# A minibinder for the β-sheet face of CyaY

A tryptophan lies exposed on the β-sheet of CyaY, an alphaproteobacterial iron donor protein of the frataxin family. Its indole ring is part of the site addressed by this 90-residue minibinder. All structures and binding effects here are model predictions, and experiments might show otherwise.

Target sequence: MNNFKEAANKTLNQIFDMVEKNYEFLEVDFEDENLKIEKDEKVFIVSVHNPTSQIWLSSPISGAHHFELINNTNDWIGTRDKNLNLIKVLEMELGSLK

Starting binder sequence: DDEKSDKIKVIQNQAEIPIDELKEIKEERDDDDDDDDDDDDDDDFEELVEDLLEWFPRIVGFILGDDDDDDDVEDLADEVKEEILAVAKS

Two binder helices cover the site. The first runs from the target's Glu41 past Trp56 to Arg80, and the second crosses from the target's Pro51 to the strand bearing Asn34 and Lys36. Each candidate is made from, and compared with, the best design so far. All edits are in the binder.

## Phe21, Lys52, Phe59 and Thr62

With phenylalanine in place of both Glu21 and Ile59, lysine in place of Leu52 and threonine in place of Phe62, computed binding goes down sharply. No reliable pose emerges. Leu52 originally rests on the target's His49 and Trp56, and Phe62 spans target side chains from Asp29 to Lys36. Losing these nonpolar contacts may be costly, but the four edits cannot be separated.

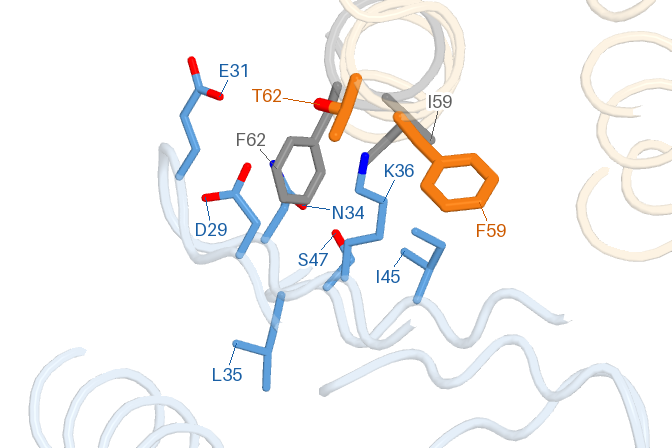
Thr62 and Phe59, overlaid on the earlier pose near target Asn34 and Lys36, with old side chains gray, new ones orange and target residues blue. Only one of the repeated predictions is pictured each time, with dashes for its possible hydrogen bonds; a bond that most other predictions lack is treated as absent in the text.

## Lys21 and Leu62

Lysine in place of Glu21 and leucine in place of Phe62 leave predicted affinity about level, and neither is kept. Lys21 reaches the target's Thr52. Leu62 gives up target Asp29, Glu31 and Leu35 but retains Asn34 and Lys36 and adds Ile45, suggesting that an aromatic ring is optional here.

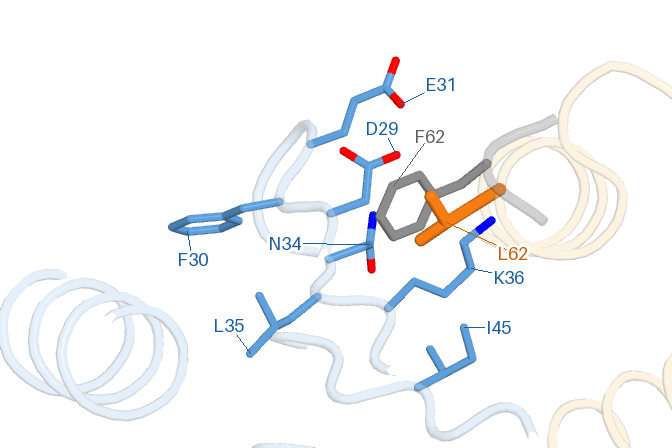
Leucine in place of Phe62, with target Asn34, Lys36 and Ile45.

## Ser1, Ala10, Leu17 and Lys58

This candidate has serine in place of Asp1, alanine in place of Val10, leucine in place of Ile17 and lysine in place of Arg58. Predicted affinity rises, and all four carry forward. Leu17 keeps the target's Trp56 and Ala64, adds His65 and His66, and forms a backbone hydrogen bond with His66. Ala10 still meets target Val43, while Ser1 and Lys58 make little or no contact. Leucine's different branching may fit better, plausibly offsetting lost hydrogen bonds to target Ser47 and Ser58, though its effect is not isolated.

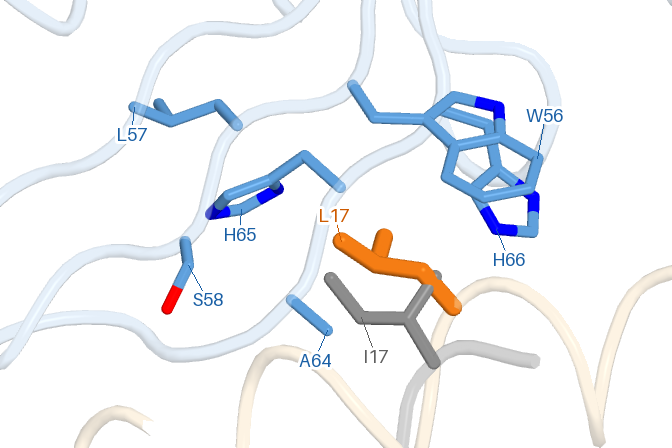
Leucine in place of Ile17, with target Trp56, Ala64, His65 and His66.

## Leu14 and Met59

Given leucine in place of Gln14 and methionine in place of Ile59, computed binding goes up, making this the best design so far. Leu14 leaves the target's Ser58 but stays on Ile45, which the longer Met59 now reaches in addition to Asn34. Binder Trp55 regains its hydrogen bond to target Ser47, although Leu17 loses its packing against both histidines. Together, the edits may bury Ile45 in more suitably nonpolar surroundings.

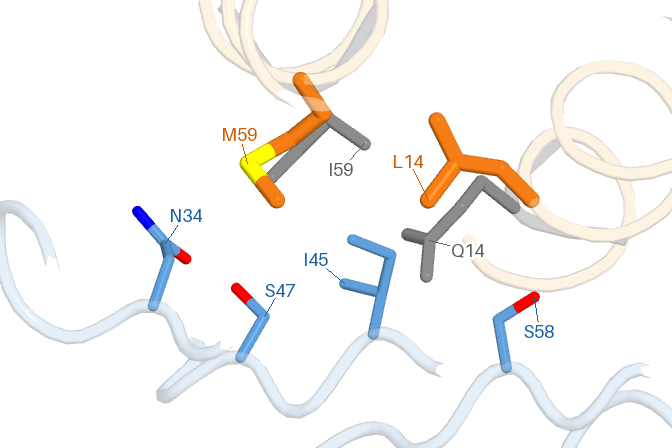
Leu14 and Met59, with target Asn34, Ile45, Ser47 and Ser58.

## Ala48 and Tyr62

Alanine in place of Leu48 and tyrosine in place of Phe62 make predicted affinity fall. Tyr62 adds hydrogen bonds to the target's Asp29 and Asn34 but loses Leu35, while Ala48 gives up glancing contacts around target Pro51. The new bonds may not repay the cost of stripping water from polar groups, or the larger leucine may support the binder's fold.

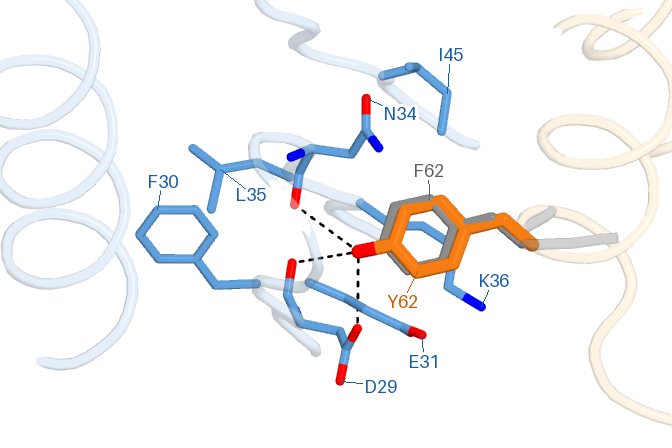
Tyrosine in place of Phe62, with target Asp29, Asn34 and Leu35.

## Tyr3 and Phe17

With tyrosine in place of Glu3 and phenylalanine in place of Leu17, computed binding goes down. Tyr3 settles against the target's Glu41. Phe17 loses target Leu57 and Ser58, which Leu17 touches in the best design so far, and binder residues 18, 21 and 52 all part from target Trp56. The bulky ring may be prying its neighbors away.

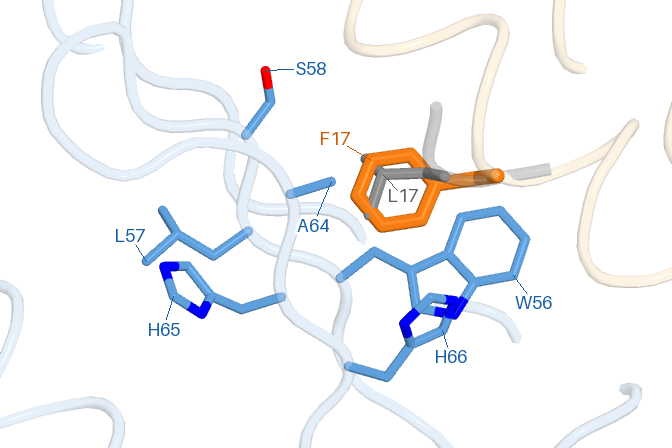
Phenylalanine in place of Leu17, with target Trp56, Leu57 and Ser58.

## Tyr6 and Tyr52

Predicted affinity falls with tyrosine in place of both Asp6 and Leu52. Tyr6 adds the target's Lys42 to its contact with Glu41, and Tyr52 retains target His49 and Trp56. However, binder Glu21 leaves Trp56 and Leu17 trades target Leu57 for His66, so the added bulk may disturb nearby packing.

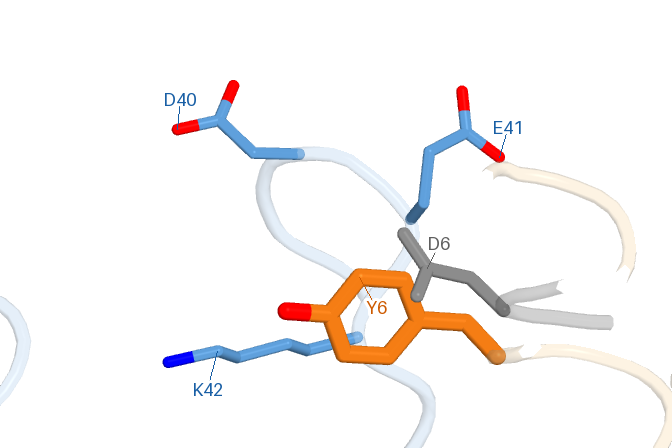
Tyrosine in place of Asp6, with target Glu41 and Lys42.

## Phe16 and Glu20

Phenylalanine in place of Glu16 and glutamate in place of Asp20 leave computed binding essentially unchanged, and the candidate is set aside. Either residue at 16 only grazes the target's Ala64. The longer Glu20 still touches target Arg80 but loses the salt bridge.

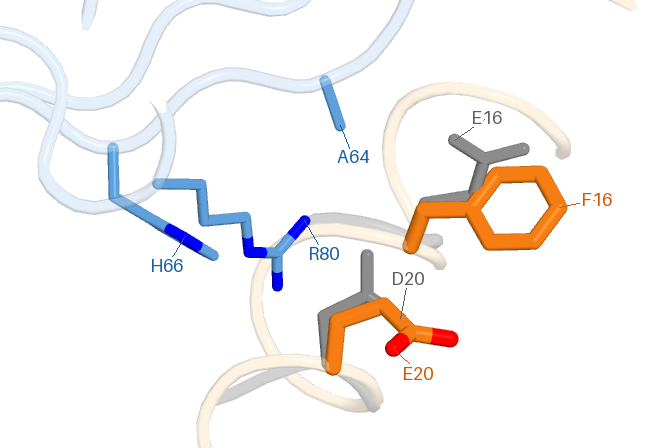
Phe16 and Glu20, with target Ala64 and Arg80.

## Glu7 and Ser59

When the binder takes glutamate in place of Lys7 and serine in place of Met59, predicted affinity falls. Reversing the charge removes a salt bridge to the target's Glu38. Serine is too short to reach target Asn34 and Ile45, and binder Ala10 slips off target Val43. Any of these losses could contribute.

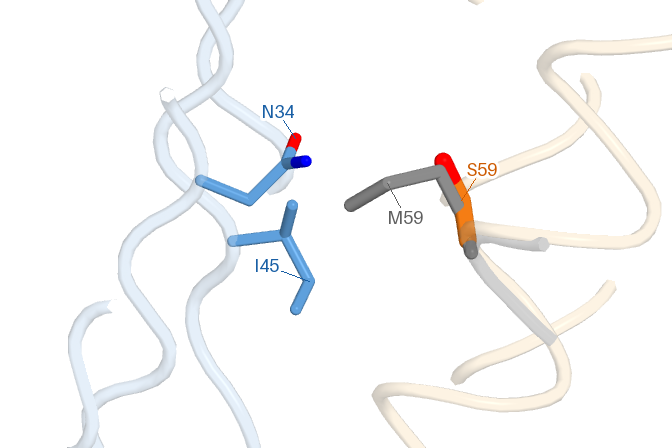
Serine in place of Met59, with target Asn34 and Ile45.

## Trp7 and Gly48

For tryptophan in place of Lys7 and glycine in place of Leu48, computed binding goes down. Neither new residue holds a contact, and the salt bridge to the target's Glu38 is again lost. Glycine may also loosen the second helix.

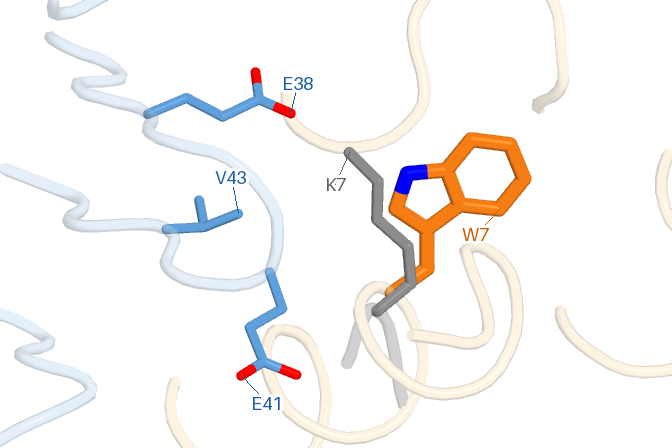
Tryptophan in place of Lys7, with target Glu38, Glu41 and Val43.

## Phe16 and Asn21

With phenylalanine in place of Glu16 and asparagine in place of Glu21, computed binding goes up, and both edits carry forward. Phe16 again only brushes the target's Ala64, while Asn21 keeps target Trp56 and drops Thr52. The contacts do not explain the gain. A small neutral residue may suit the indole's edge, or shedding two negative charges may help against this acidic target.

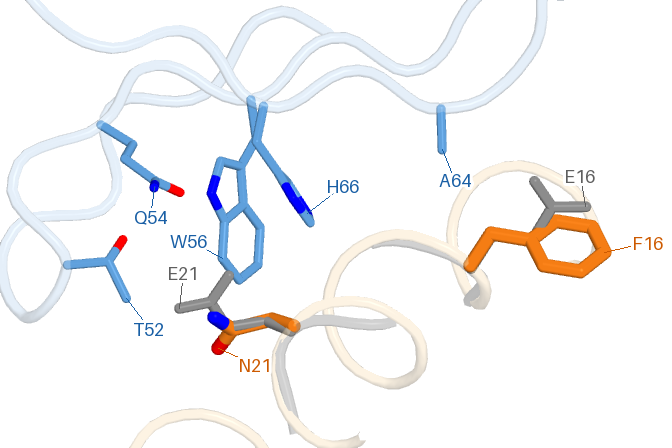
Phe16 and Asn21, with target Thr52, Trp56 and Ala64.

## Arg5 and Met62

Predicted affinity holds steady with arginine in place of Ser5 and methionine in place of Phe62, so neither is adopted. Position 5 stays off the interface. The flexible Met62 reproduces most of the ring's contacts, although both it and Met59 lose the target's Ile45.

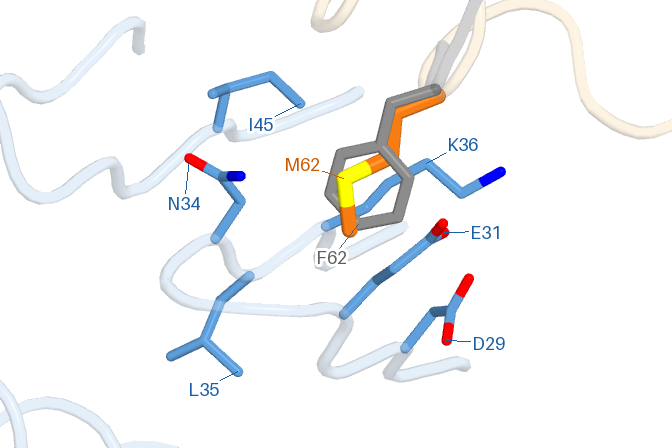
Methionine in place of Phe62, with target Asn34, Lys36 and Ile45.

## Gln14, Ile24, Tyr51 and Tyr52

Here the binder has glutamine in place of Leu14, isoleucine in place of Glu24 and tyrosine in place of both Asp51 and Leu52. Predicted affinity falls steeply. Ile24 cannot form the salt bridge to the target's Arg80, and Gln14 returns a polar group to target Ile45. Tyr52 takes over the hydrogen bond to target His49 from position 51, but Trp55 loses its bond to target Ser47. Several disruptions probably add up.

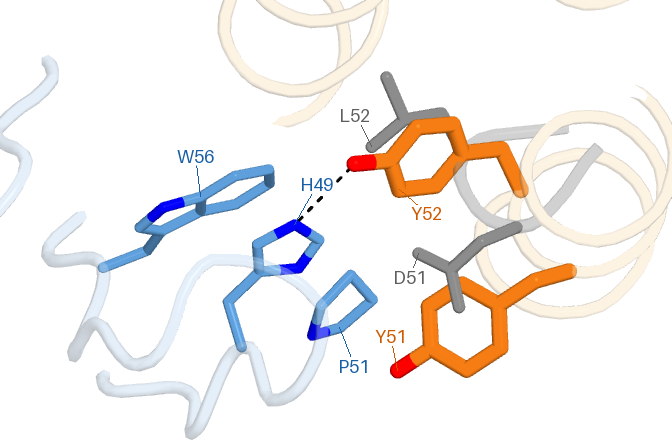
Tyr51 and Tyr52, with target His49, Pro51 and Trp56.

## His2, Asp3, Arg17 and Met63

With histidine in place of Asp2, aspartate in place of Glu3, arginine in place of Leu17 and methionine in place of Ile63, computed binding goes far down. Arg17 abandons the target's Trp56 and approaches Arg80, where like charges are likely to repel. Met63 shifts from target Ile45 to Val43, and Met59 also loses Ile45. His2 and Asp3 stay by target Glu41, where Asp3 gains a backbone hydrogen bond.

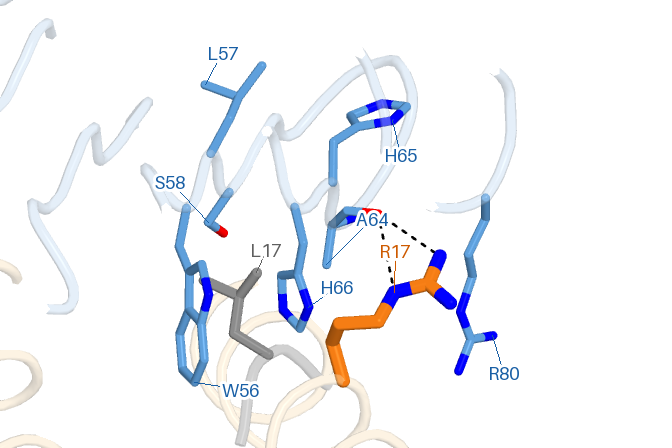
Arginine in place of Leu17, with target Trp56, Ala64 and Arg80.

## Tyr55 and Leu63

Tyrosine in place of Trp55 and leucine in place of Ile63 bring a large fall in predicted affinity, leaving no dependable pose. Trp55 ordinarily packs against the target's Trp56 and hydrogen-bonds to Ser47, a combination tyrosine may be unable to match. Replacing Ile63, which covers target Ile45, could also contribute.

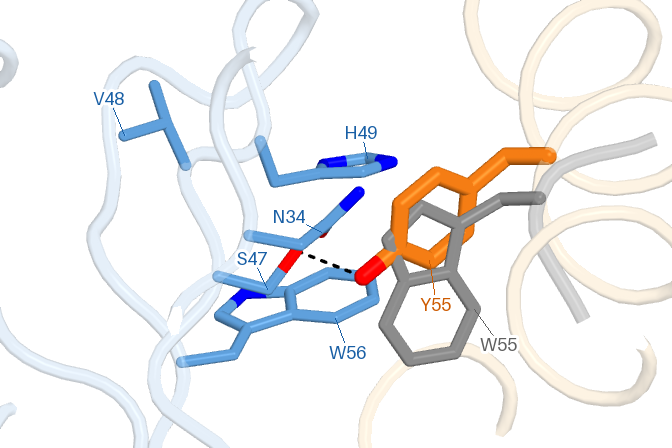
Tyrosine in place of Trp55, with target Ser47 and Trp56.

## Met62 and Val63

Methionine in place of Phe62 and valine in place of Ile63 barely move computed binding and are not retained. Met62 keeps the target's Asn34, Leu35 and Lys36. Val63, β-branched like isoleucine, stays on target Ile45, which may make up for residues 59 and 62 leaving it.

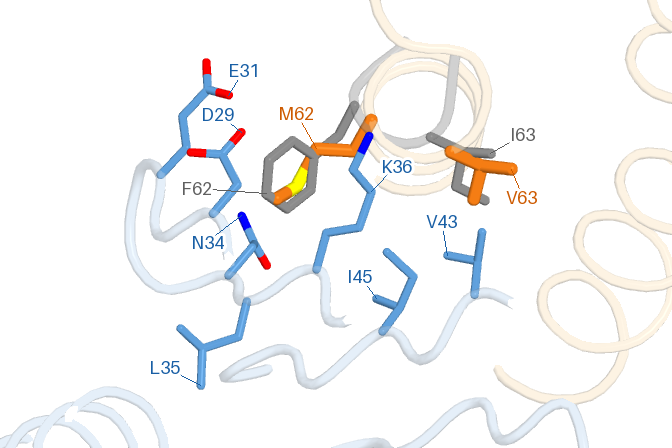
Met62 and Val63, with target Asn34, Lys36 and Ile45.

## Ile18 and Val59

Computed binding goes down markedly with isoleucine in place of Pro18 and valine in place of Met59. Ile18 still meets the target's Trp56, but the short Val59 loses target Ile45 and scarcely reaches Asn34. Leu17 also shifts, and Asp51 loses its hydrogen bond to target His49. Removing proline may reshape the first helix, compounding the shorter reach at 59.

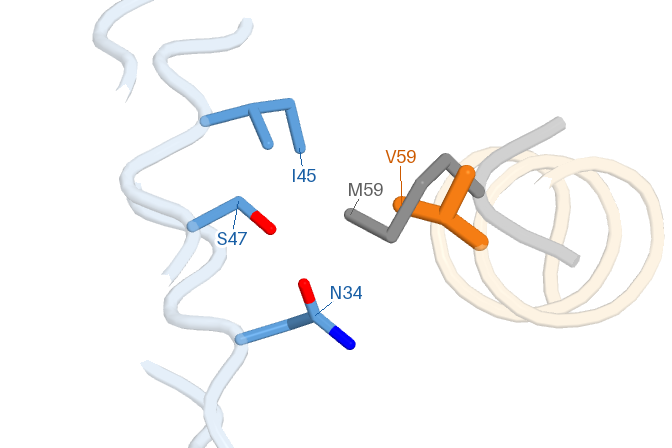
Valine in place of Met59, with target Asn34 and Ile45.

## Tyr21 and Met62

With tyrosine in place of Asn21 and methionine in place of Phe62, predicted affinity stays about the same, and the edits are dropped. Tyr21 spreads over the target's Thr52, Trp56 and His66, while Met62 covers less than the ring and Leu52 leaves target His49. These changes may cancel.

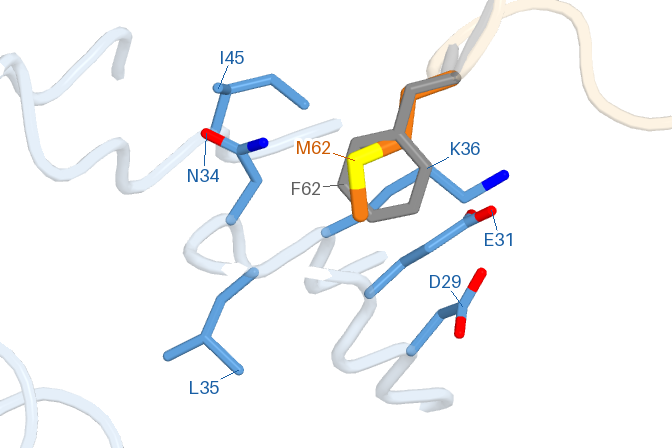
Methionine in place of Phe62, with target Asn34, Leu35 and Lys36.

## The final design and what CyaY favors

The best design overall combines Ser1, Ala10, Leu14, Phe16, Leu17, Asn21, Lys58 and Met59. Its predicted affinity is far above the starting binder's, and its interface is modelled with confidence.

Final binder sequence: SDEKSDKIKAIQNLAFLPIDNLKEIKEERDDDDDDDDDDDDDDDFEELVEDLLEWFPKMVGFILGDDDDDDDVEDLADEVKEEILAVAKS

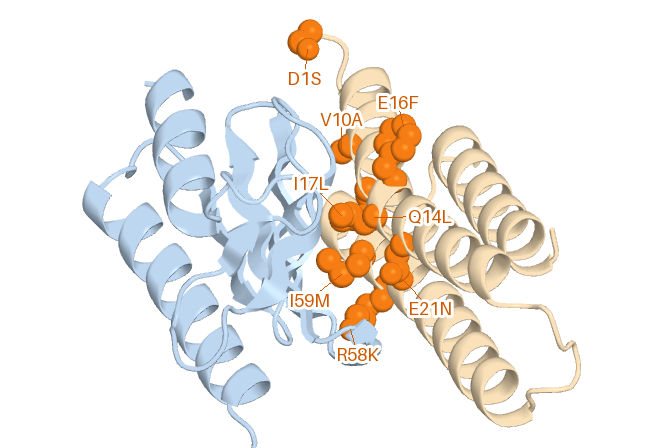
The final complex, with the target pale blue, the binder pale orange and side chains that differ from the start as orange spheres.

The predictions favor close, largely nonpolar packing around two target residues. Trp56 is enclosed by binder Leu17, Pro18, Asn21, Leu52 and Trp55, the last also hydrogen-bonding to target Ser47. Ile45 is covered by binder Leu14, the long Met59 and a β-branched residue at 63. Binder position 62 accepts phenylalanine, leucine or methionine against target Asn34 and Lys36. At the rim, the favored designs keep Lys7 toward target Glu38, Asp20 and Glu24 toward target Arg80, and Asp51 toward target His49.

Because the edits come in groups, the cautions are inferences. The predictions argue against an aromatic or positive residue at binder position 17, tyrosine or lysine at 52, short side chains at 48 and 59, hydroxyl-bearing ones at 62, and replacing Pro18 or Trp55.